# Antibody substitutions against an F5/8 type C domain-containing protein

The target is an F5/8 type C domain-containing protein from an unclassified Emticicia.

Target sequence: MKKLLTTITFLVISIGAMAQAKLKPTPTTGLLTNASYAYASVYAPIKSTGFSPTAVTIQLNLAKGTGTPAGYASIQGSVDGISYEKIGTDSVAISNTTTQLKIWKLTTHAYPWYRVRLIGSGTQSTAFNAWIHVN

Starting antibody Fv, numbered sequentially along each chain: VH: QVQLQQSGAELVKPGASVKISCKASGYTFTDYNINWVKQRPGKGLEWIGQIYPKDGKTNYNGKFKGKATLTADKSSSTAYMQFSSLTSEDSAVYFCARRGNPYTFGLYYWGQGTTLTVSS VL: DIQMTQTTSSLSASLGDRVSISCRASQDIDHDVNWYQQKPDGTVKLLIHYTDKLQSGVPSRFSGSGFGTDYSLTITNLEQEDIATYFCQQYYDRSWTFGAGTKLEIK

Folding the sequences together gives this model.
């Protein structure tokens, strides 16, 4: 029997005011390594008080550590926090640069769960950090 | 120039253990994962797992966890896959394989395969 | 695990024909598909990575396409050397999986 309880950490965002939160990394080191899969996730529900946010912004920062960064990143949404689907068609190739920034801007807040999905194909130690802003 | 040379065919009895080798040449062995793939006669391919020789970290297909053990010897540039408690279902051809470059997950370099026969 | 289904297990075609080999994933895999050729002698060769990126040294008569759950490999102007079994493979998640293969025979 496999238990995944310790690998999922939730960040609850209050909806109804402008809110900014850092997405929780998996692995907790926040490092994208050789031939690895990583995520940055957040729980950002909409309260049923009549308020409806109209925009979501997700930012990803990458910082080169060692090696040759390579791979790609995209954003995903989920209703249940388990099954995710890609949001839109945008993804970004991970560049072999000292730093890299990607911002995704969404015109609707459609999911209680968001994450950045990162696939690291390079021999690398790339730090990743992500943030969400709900308007 | 990159080559993956596997050990020869094995004929073993049920319950035995076997260790298959994959000797790498033509590149820096510690720079790339070695992947292992199973193919039963007339069947498709199954990914068994991978090992990163630099630090010995492994990832296994859950179906093979506890069945296969992946190791690597940096000094001889050789990866190993060991099976224990063999059954007839383990009879297959086993490949080692490596990605073509650090920008893709495509397995470009393949060993010649090692045939394992488990029979009474 | 993500299942990769190749419903056609074998396919017969003539030299010069155009054939397409289908592969369906059990979920959206966002173009994370490779294609492999296994010759009758057992030799395995990477043909295509990331849905449609032709590997260096592979003839241009091979091509790939697809999105979401549905992917295909197309071979035009079939040649004798194309007798082989063709496998799709997903790498969307850590538990990489292959299709069961489509055996191509030339009559």
């Amino acid at each position: 029997m496999k238990k995944l309880l310790t690998t999922i950490t939730f960040l609850v965002i209050s909806i109804g005011a402008m809110a900014q939160a850092k997405l929780k990394p998996t692995p907790t080191t926040g490092l994208l390594t050789n031939a690895s899969y990583a995520y940055a996730s957040v729980y950002a529900p909409i309260k049923s008080t009549g308020f409806s946010p109209t925009a979501v912004t997700i930012q990803l920062n990458l910082a080169k550590g060692t090696g040759t960064p390579a791979g790609y990143a995209s954003i995903q949404g989920s209703v249940d926090g388990i099954s995710y689907e890609k949001i839109g068609t945008d993804s970004v190739a991970i560049s072999n640069t000292t730093t890299q920034l990607k911002i995704w801007k969404l015109t609707t807040h459609a999911y209680p769960w968001y994450r950045v999905r990162l696939i690291g194909s390079g021999t690398q130690s790339t730090a990743f950090n992500a943030w969400i802003h709900v308007n | 120039q990159v080559q993956l040379q596997q050990s020869g065919a094995e004929l073993v009895k049920p319950g035995a253990s076997v260790k298959i080798s994959c000797k790498a040449s033509g590149y820096t062995f510690t720079d790339y994962n070695i992947n292992w793939v199973k193919q039963r006669p007339g069947k498709g391919l199954e990914w068994i797992g991978q090992i990163y020789p630099k630090d010995g970290k492994t990832n296994y297909n859950g179906k093979f966890k506890g069945k296969a053990t992946l190791t690597a010897d940096k000094s001889s540039s050789t990866a190993y896959m060991q099976f224990s408690s063999l059954t007839s279902e383990d009879s297959a051809v086993y490949f080692c394989a490596r990605r073509g470059n650090p920008y893709t997950f495509g397995l470009y370099y393949w060993g010649q395969g090692t045939t394992l026969t488990v029979s009474s | 695990d993500i299942q990769m289904t190749q419903t056609t297990s074998s396919l017969s075609a003539s030299l010069g024909d155009r054939v397409s080999i289908s592969c369906r994933a059990s979920q959206d895999i966002d173009h994370d598909v490779n294609w492999y050729q296994q010759k009758p002698d057992g030799t395995v060769k990477l043909l295509i990575h990331y849905t449609d990126k032709l590997q260096s040294g592979v003839p241009s008569r091979f091509s790939g396409s697809g999105f979401g759950t549905d992917y295909s490999l197309t071979i035009t102007n079939l040649e004798q050397e194309d007798i082989a079994t063709y496998f799709c493979q997903q790498y969307y998640d850590r538990s990489w999986t292959f299709g069961a293969g489509t055996k191509l025979e030339i009559k």

All structures, and all judgments of whether a change strengthens, weakens or maintains binding, are computed rather than measured.

## Heavy-chain Y103P and light-chain Y50R

In the starting design, heavy-chain Tyr103 rests on target Thr68 and Ala70, and light-chain Tyr50 on target Tyr72. The Y103P/Y50R mutant ranks better and becomes the baseline. Arg50 keeps the Tyr72 contact, while Pro103 only grazes target Ser121. Arginine's flat, cationic end may suit the aromatic ring, although the two substitutions are not separated here.

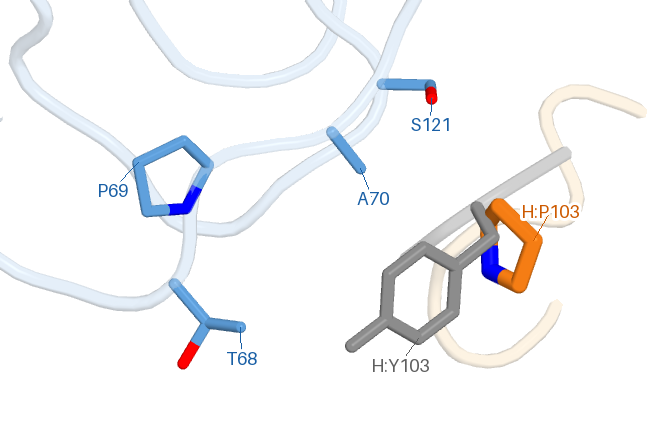
Heavy-chain Y103P, with the old side chain gray, the new one orange, and target Thr68, Pro69, Ala70 and Ser121 blue. Here and below, any dashes link polar atoms that lie close in one sampled model; the discussion ignores those that don't recur across predictions.

## Heavy-chain F105Y and light-chain R50I

F105Y adds a hydroxyl to the ring covering target Ala35, Tyr37, Ile119 and Ser121, while R50I replaces the arginine on target Tyr72. The mutant ranks far worse and is discarded. Its complex cannot be modelled reliably, so contacts offer no explanation.

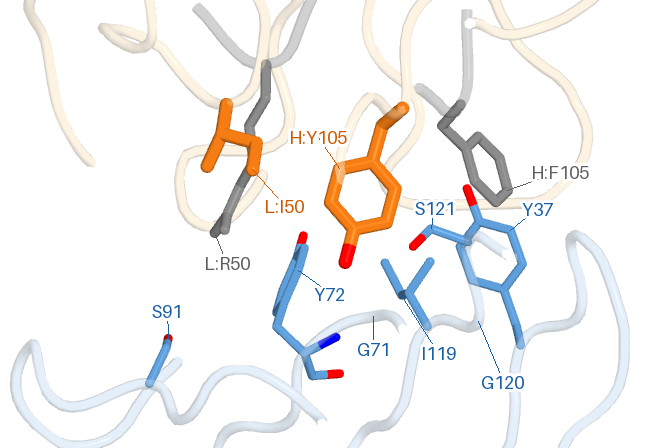
Heavy-chain F105Y and light-chain R50I, with target Tyr37, Tyr72, Ile119 and Ser121.

## Heavy-chain F105L

F105L exchanges the same ring, lying across target Ala35, Tyr37, Ile119 and Ser121, for a branched aliphatic group. This mutant outperforms the baseline in silico and replaces it. Leu105 retains Ala35 and Ser121, and light-chain Asp32 now lies against target Tyr72. The patch apparently accepts a smaller hydrophobic group and does not require a ring.

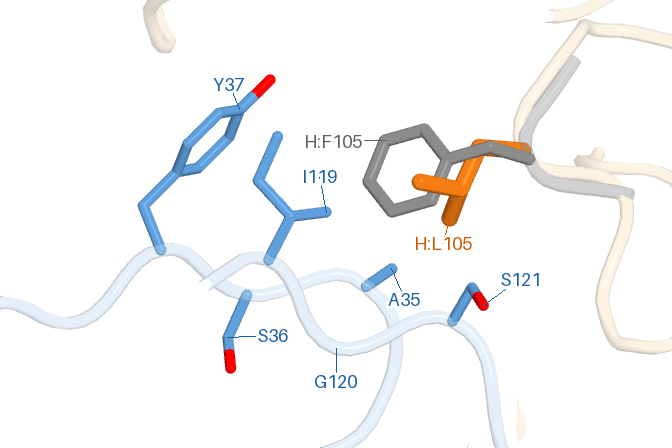
Heavy-chain F105L, with target Ala35, Tyr37, Ile119 and Ser121.

## Light-chain R94F

Light-chain Arg94 only brushes target Tyr37. R94F leaves the ranking about the same and is not kept. Phe94 sits more fully against Tyr37, and light-chain Arg50 gains a hydrogen bond to target Ser91, but these contacts bring no evident advantage.

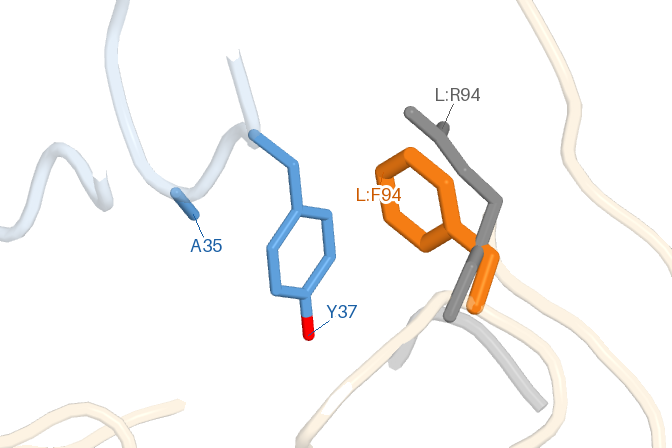
Light-chain R94F, with target Ala35 and Tyr37.

## Light-chain R50L

R50L changes only the arginine lying against target Tyr72. The mutant is expected to be a weaker binder, so Arg50 stays. Leu50 scarcely reaches the ring, and a new hydrogen bond from the heavy-chain Pro103 backbone to target Ser121 does not compensate. Arginine's reach or charge probably matters here.

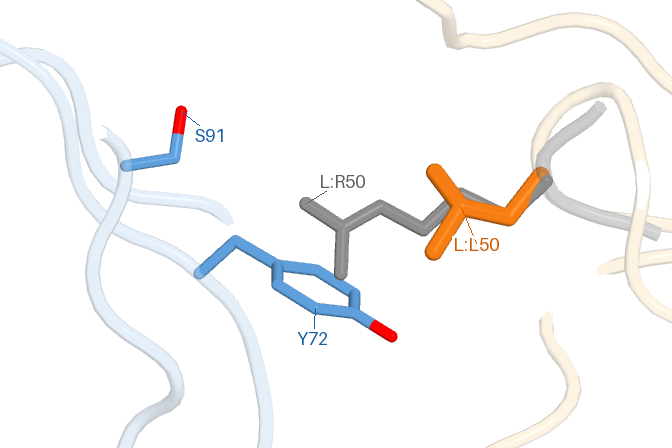
Light-chain R50L, with target Tyr72 and Ser91.

## Light-chain D32E/V33L

Light-chain Asp32 forms a salt bridge with target Arg117 and both touches and hydrogen-bonds to target Tyr72; its neighbor Val33 makes no lasting contact. D32E/V33L ranks better and is carried forward. Glu32 keeps the salt bridge and trades Tyr72 for target Ile119, while Leu33 stays off the target. The longer acid may fit more comfortably, or leucine may adjust the loop from within.

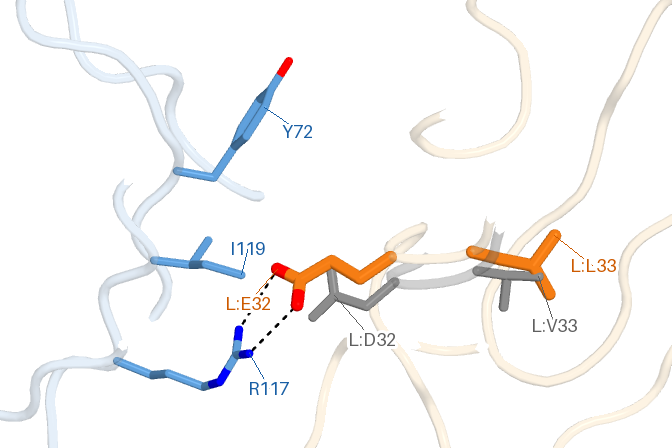
Light-chain D32E/V33L, with target Tyr72, Arg117 and Ile119.

## Heavy-chain K54Y/P102G

Heavy-chain Lys54 has no stable target partner, whereas Pro102, in CDR-H3, lies against target loop residues Gly122 and Thr123. K54Y/P102G underperforms badly in silico and is dropped. Tyr54 finds no partner either, and Gly102 merely skims target Ser121. Heavy-chain Arg99 also loses its hydrogen bond to target Asn34. Giving up proline's packing without a replacement may be costly, though K54Y could contribute.

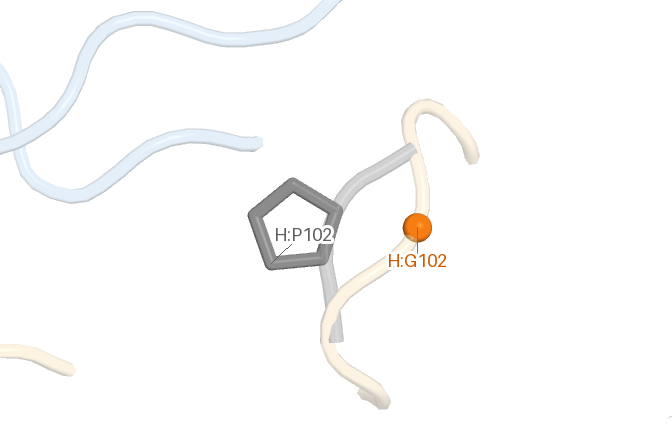
Heavy-chain P102G, with the old binder overlaid on the new pose and no target residue close enough to draw.

## Heavy-chain N33Y/R99M/P102G/L105F

On the heavy chain, Asn33 has no steady contact, and Arg99 hydrogen-bonds to target Asn34 and the target Ser121 backbone. Pro102 meets target Gly122 and Thr123, and Leu105 meets target Ala35, Ile119 and Ser121. With N33Y/R99M/P102G/L105F, the antibody is expected to be a stronger binder and becomes the baseline.

The Gly102 backbone now hydrogen-bonds to Ser121 and to the Gly122 backbone. Met99 rests on Ala35, Tyr33 lightly touches Asn34 and Ala35, and Phe105 extends leucine's footprint to target Tyr37 and Gly120. Glycine and phenylalanine each featured in lower-ranked designs earlier, which suggests that their value depends on their neighbors. No single substitution can take the credit.

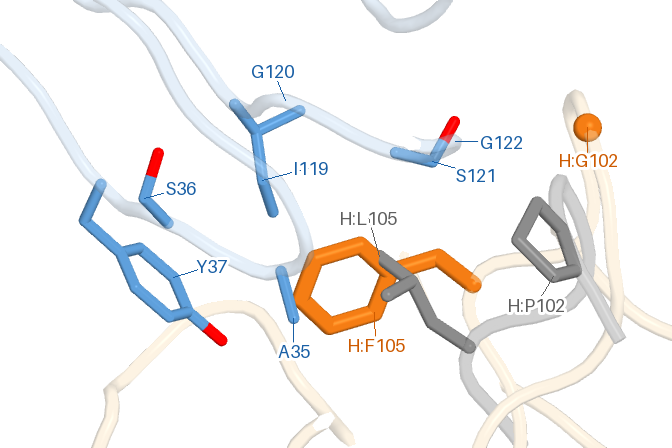
Heavy-chain P102G/L105F, with target Ala35, Tyr37 and Ile119 through Gly122.

## Heavy-chain D31Q

Heavy-chain Asp31 hydrogen-bonds to target Asn34 through its backbone. D31Q ranks level with the baseline, which stands. Gln31 makes the same bond, as is plausible for an interaction that does not use the side chain.

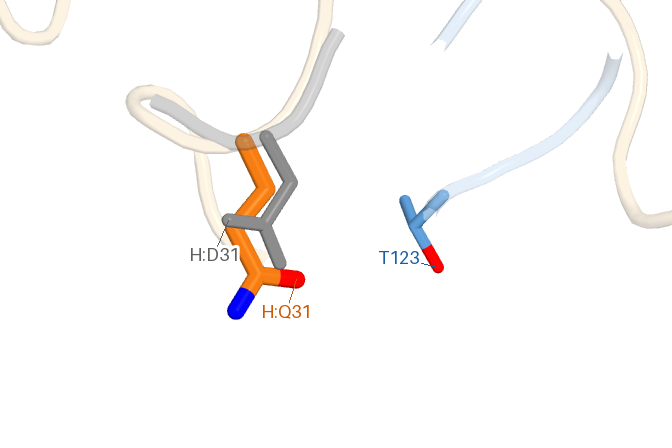
Heavy-chain D31Q, with target Thr123.

## Heavy-chain Y33N and light-chain E32W

Y33N removes the ring that grazes target Asn34 and Ala35, and E32W replaces the acid paired with target Arg117. The result ranks far worse and is set aside. Asn33 keeps the faint contacts, while Trp32 lies on target Tyr72 and Ile119 without a salt bridge. A bulky indole may fit poorly beside Arg117, but the loss of Tyr33 could also matter.

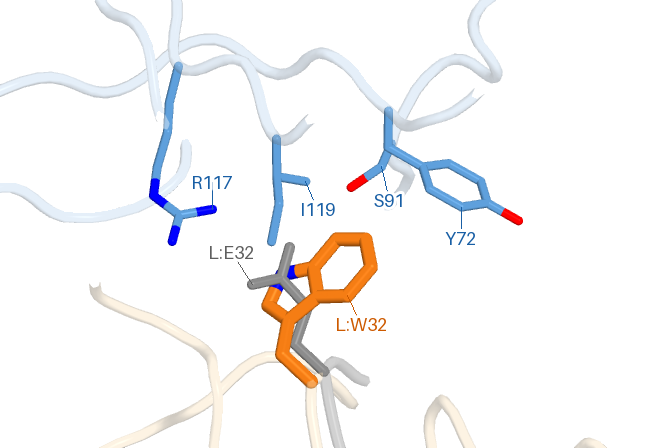
Light-chain E32W, with target Tyr72, Ser91, Arg117 and Ile119.

## Heavy-chain F105H and light-chain E32T

Heavy-chain Phe105 spans target Ala35, Tyr37 and Ile119 through Ser121, and light-chain Glu32 pairs with target Arg117. F105H/E32T performs comparably in silico and is not adopted. His105 retains only Ser121, and Thr32 just reaches Ile119. The thinner contacts do not explain this tolerance, which suggests that neither the phenyl ring nor this salt bridge is indispensable.

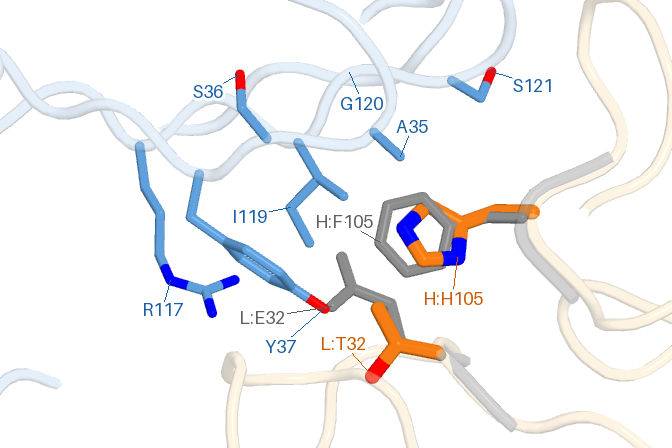
Heavy-chain F105H and light-chain E32T, with target Ala35, Tyr37, Arg117, Ile119 and Ser121.

## Light-chain E32M/R50Y

E32M/R50Y removes both the acid facing target Arg117 and the cation on target Tyr72. Weaker binding is predicted, and the baseline is retained. Met32 leans on target Ile119, and Tyr50 still meets Tyr72. Neutral packing seems an incomplete substitute, perhaps mainly for Arg50, since the previous mutant tolerates losing the acid.

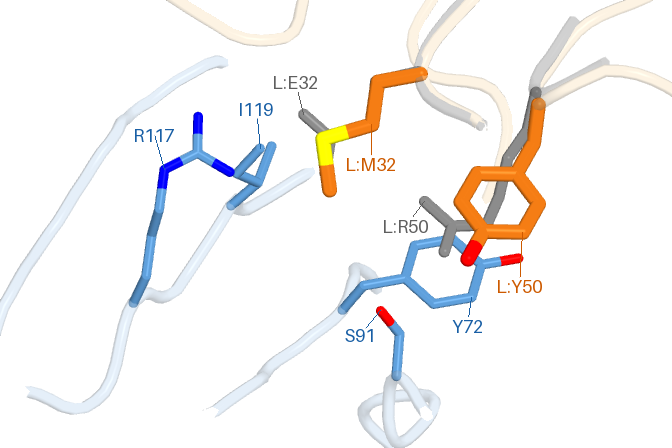
Light-chain E32M/R50Y, with target Tyr72, Ser91, Arg117 and Ile119.

## Light-chain D93L

Light-chain Asp93 makes marginal contact with target Tyr37. The ranking is essentially unchanged by D93L, so aspartate remains. Leu93 is equally peripheral, which may be why swapping charge for hydrophobicity matters little.

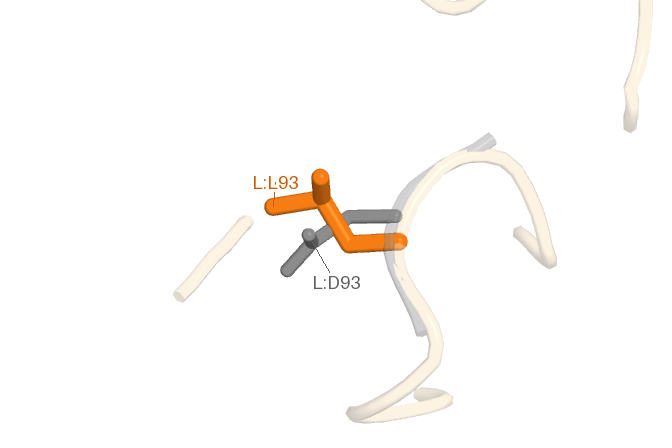
Light-chain D93L, with no target residue near enough to be shown.

## Heavy-chain G102D/P103Y

The backbones of heavy-chain Gly102 and Pro103 hydrogen-bond to target Ser121, and Gly102 also bonds to target Gly122. G102D/P103Y underperforms in silico and is not kept. Tyr103 preserves its backbone bond and reaches target Ala70, but Asp102 loses steady contact. An acidic side chain probably hinders the close approach available to glycine, although the pair does not isolate that effect.

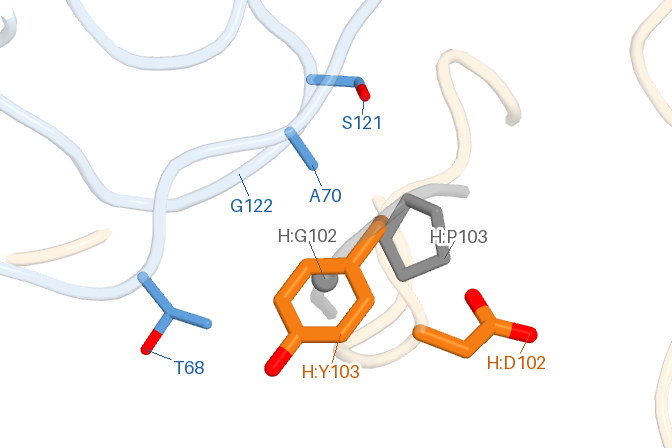
Heavy-chain G102D/P103Y, with target Thr68, Ala70, Ser121 and Gly122.

## Light-chain R50Y/R94F

Light-chain Arg50 and Arg94 lie against target Tyr72 and Tyr37, respectively. R50Y/R94F is expected to be a much weaker binder, and both arginines stay. Phe94 maintains its contact, but Tyr50 hardly meets Tyr72, and heavy-chain Phe105 leaves target Ser121. Because R94F alone is neutral on an earlier baseline, losing Arg50 is the likelier cause, though the substitutions may compound each other.

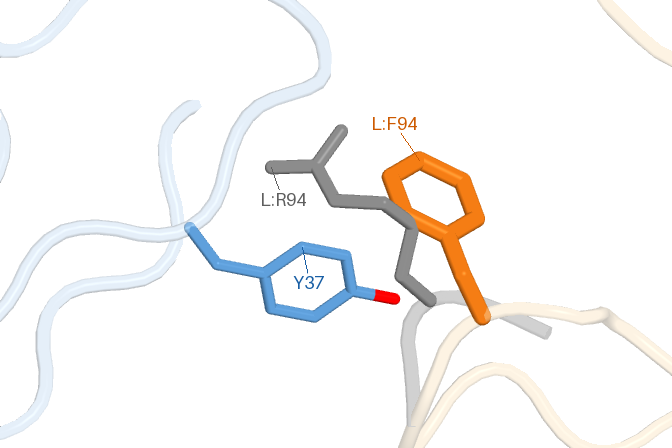
Light-chain R94F, with target Tyr37.

## Heavy-chain P103K

P103K replaces the proline whose backbone bonds to target Ser121. The mutant ranks about the same, leaving the baseline in place. Lys103 makes only glancing contact with target Ala70 and Ser121, so neither proline's rigidity nor that bond appears essential.

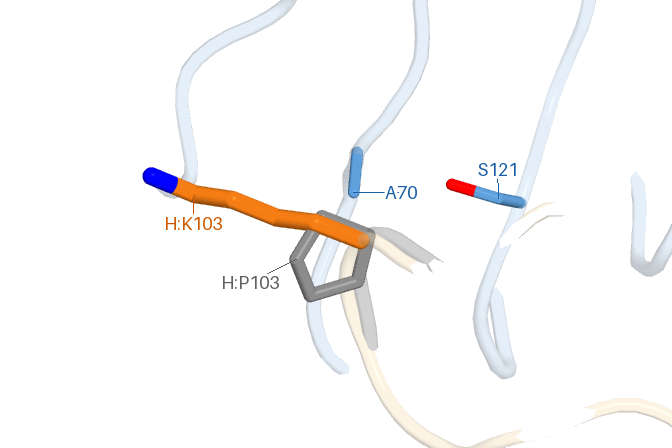
Heavy-chain P103K, with target Ala70 and Ser121.

## The resulting design

The best design carries heavy-chain N33Y/R99M/P102G/Y103P and light-chain D32E/V33L/Y50R, with heavy-chain position 105 back at its original phenylalanine. It ranks far better than the start, and its interface is predicted with confidence.

Final sequence: VH: QVQLQQSGAELVKPGASVKISCKASGYTFTDYYINWVKQRPGKGLEWIGQIYPKDGKTNYNGKFKGKATLTADKSSSTAYMQFSSLTSEDSAVYFCARMGNGPTFGLYYWGQGTTLTVSS VL: DIQMTQTTSSLSASLGDRVSISCRASQDIDHELNWYQQKPDGTVKLLIHRTDKLQSGVPSRFSGSGFGTDYSLTITNLEQEDIATYFCQQYYDRSWTFGAGTKLEIK

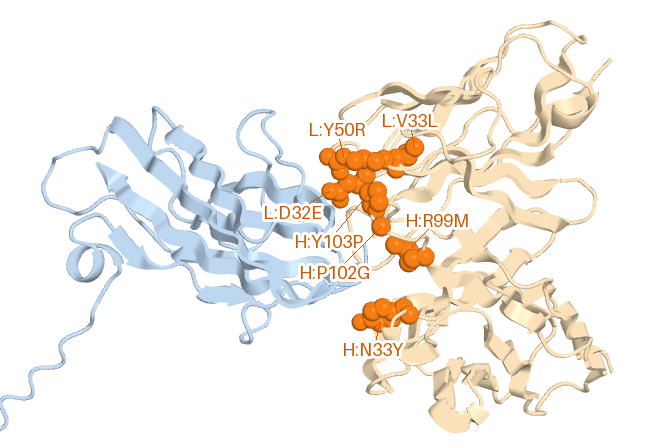
The whole final complex, with the target pale blue, the binder pale orange, and side chains that differ from the start as orange spheres.

## What the target wants from a binder

The predictions most clearly favor arginine at light-chain position 50, against target Tyr72. Every mutant that replaces it ranks worse, although only leucine is tested alone.

On the heavy chain, they favor Met99 and Phe105 as hydrophobic cover around target Ala35 and Ile119, together with Tyr33 and a Gly102 whose backbone meets target Ser121 and Gly122. These are best treated as a set, since glycine fares poorly in another combination and position 105 accepts leucine or histidine in some settings.

On the light chain, the favored design pairs Asp30 with target Lys86 and Glu32 with target Arg117, though threonine at 32 is tolerated alongside heavy-chain His105. Light-chain Tyr91, Tyr92 and Trp96 supply hydrogen bonds around target Tyr37, Gln76 and Arg117; like Asp30, they are never varied, so their importance is inferred from structure alone.

The single substitutions at heavy-chain 31 and 103 and light-chain 93 and 94 make little difference. Besides losing Arg50, the predictions caution against tryptophan at light-chain 32, aspartate at heavy-chain 102 and tyrosine at heavy-chain 105, though each appears only with another substitution.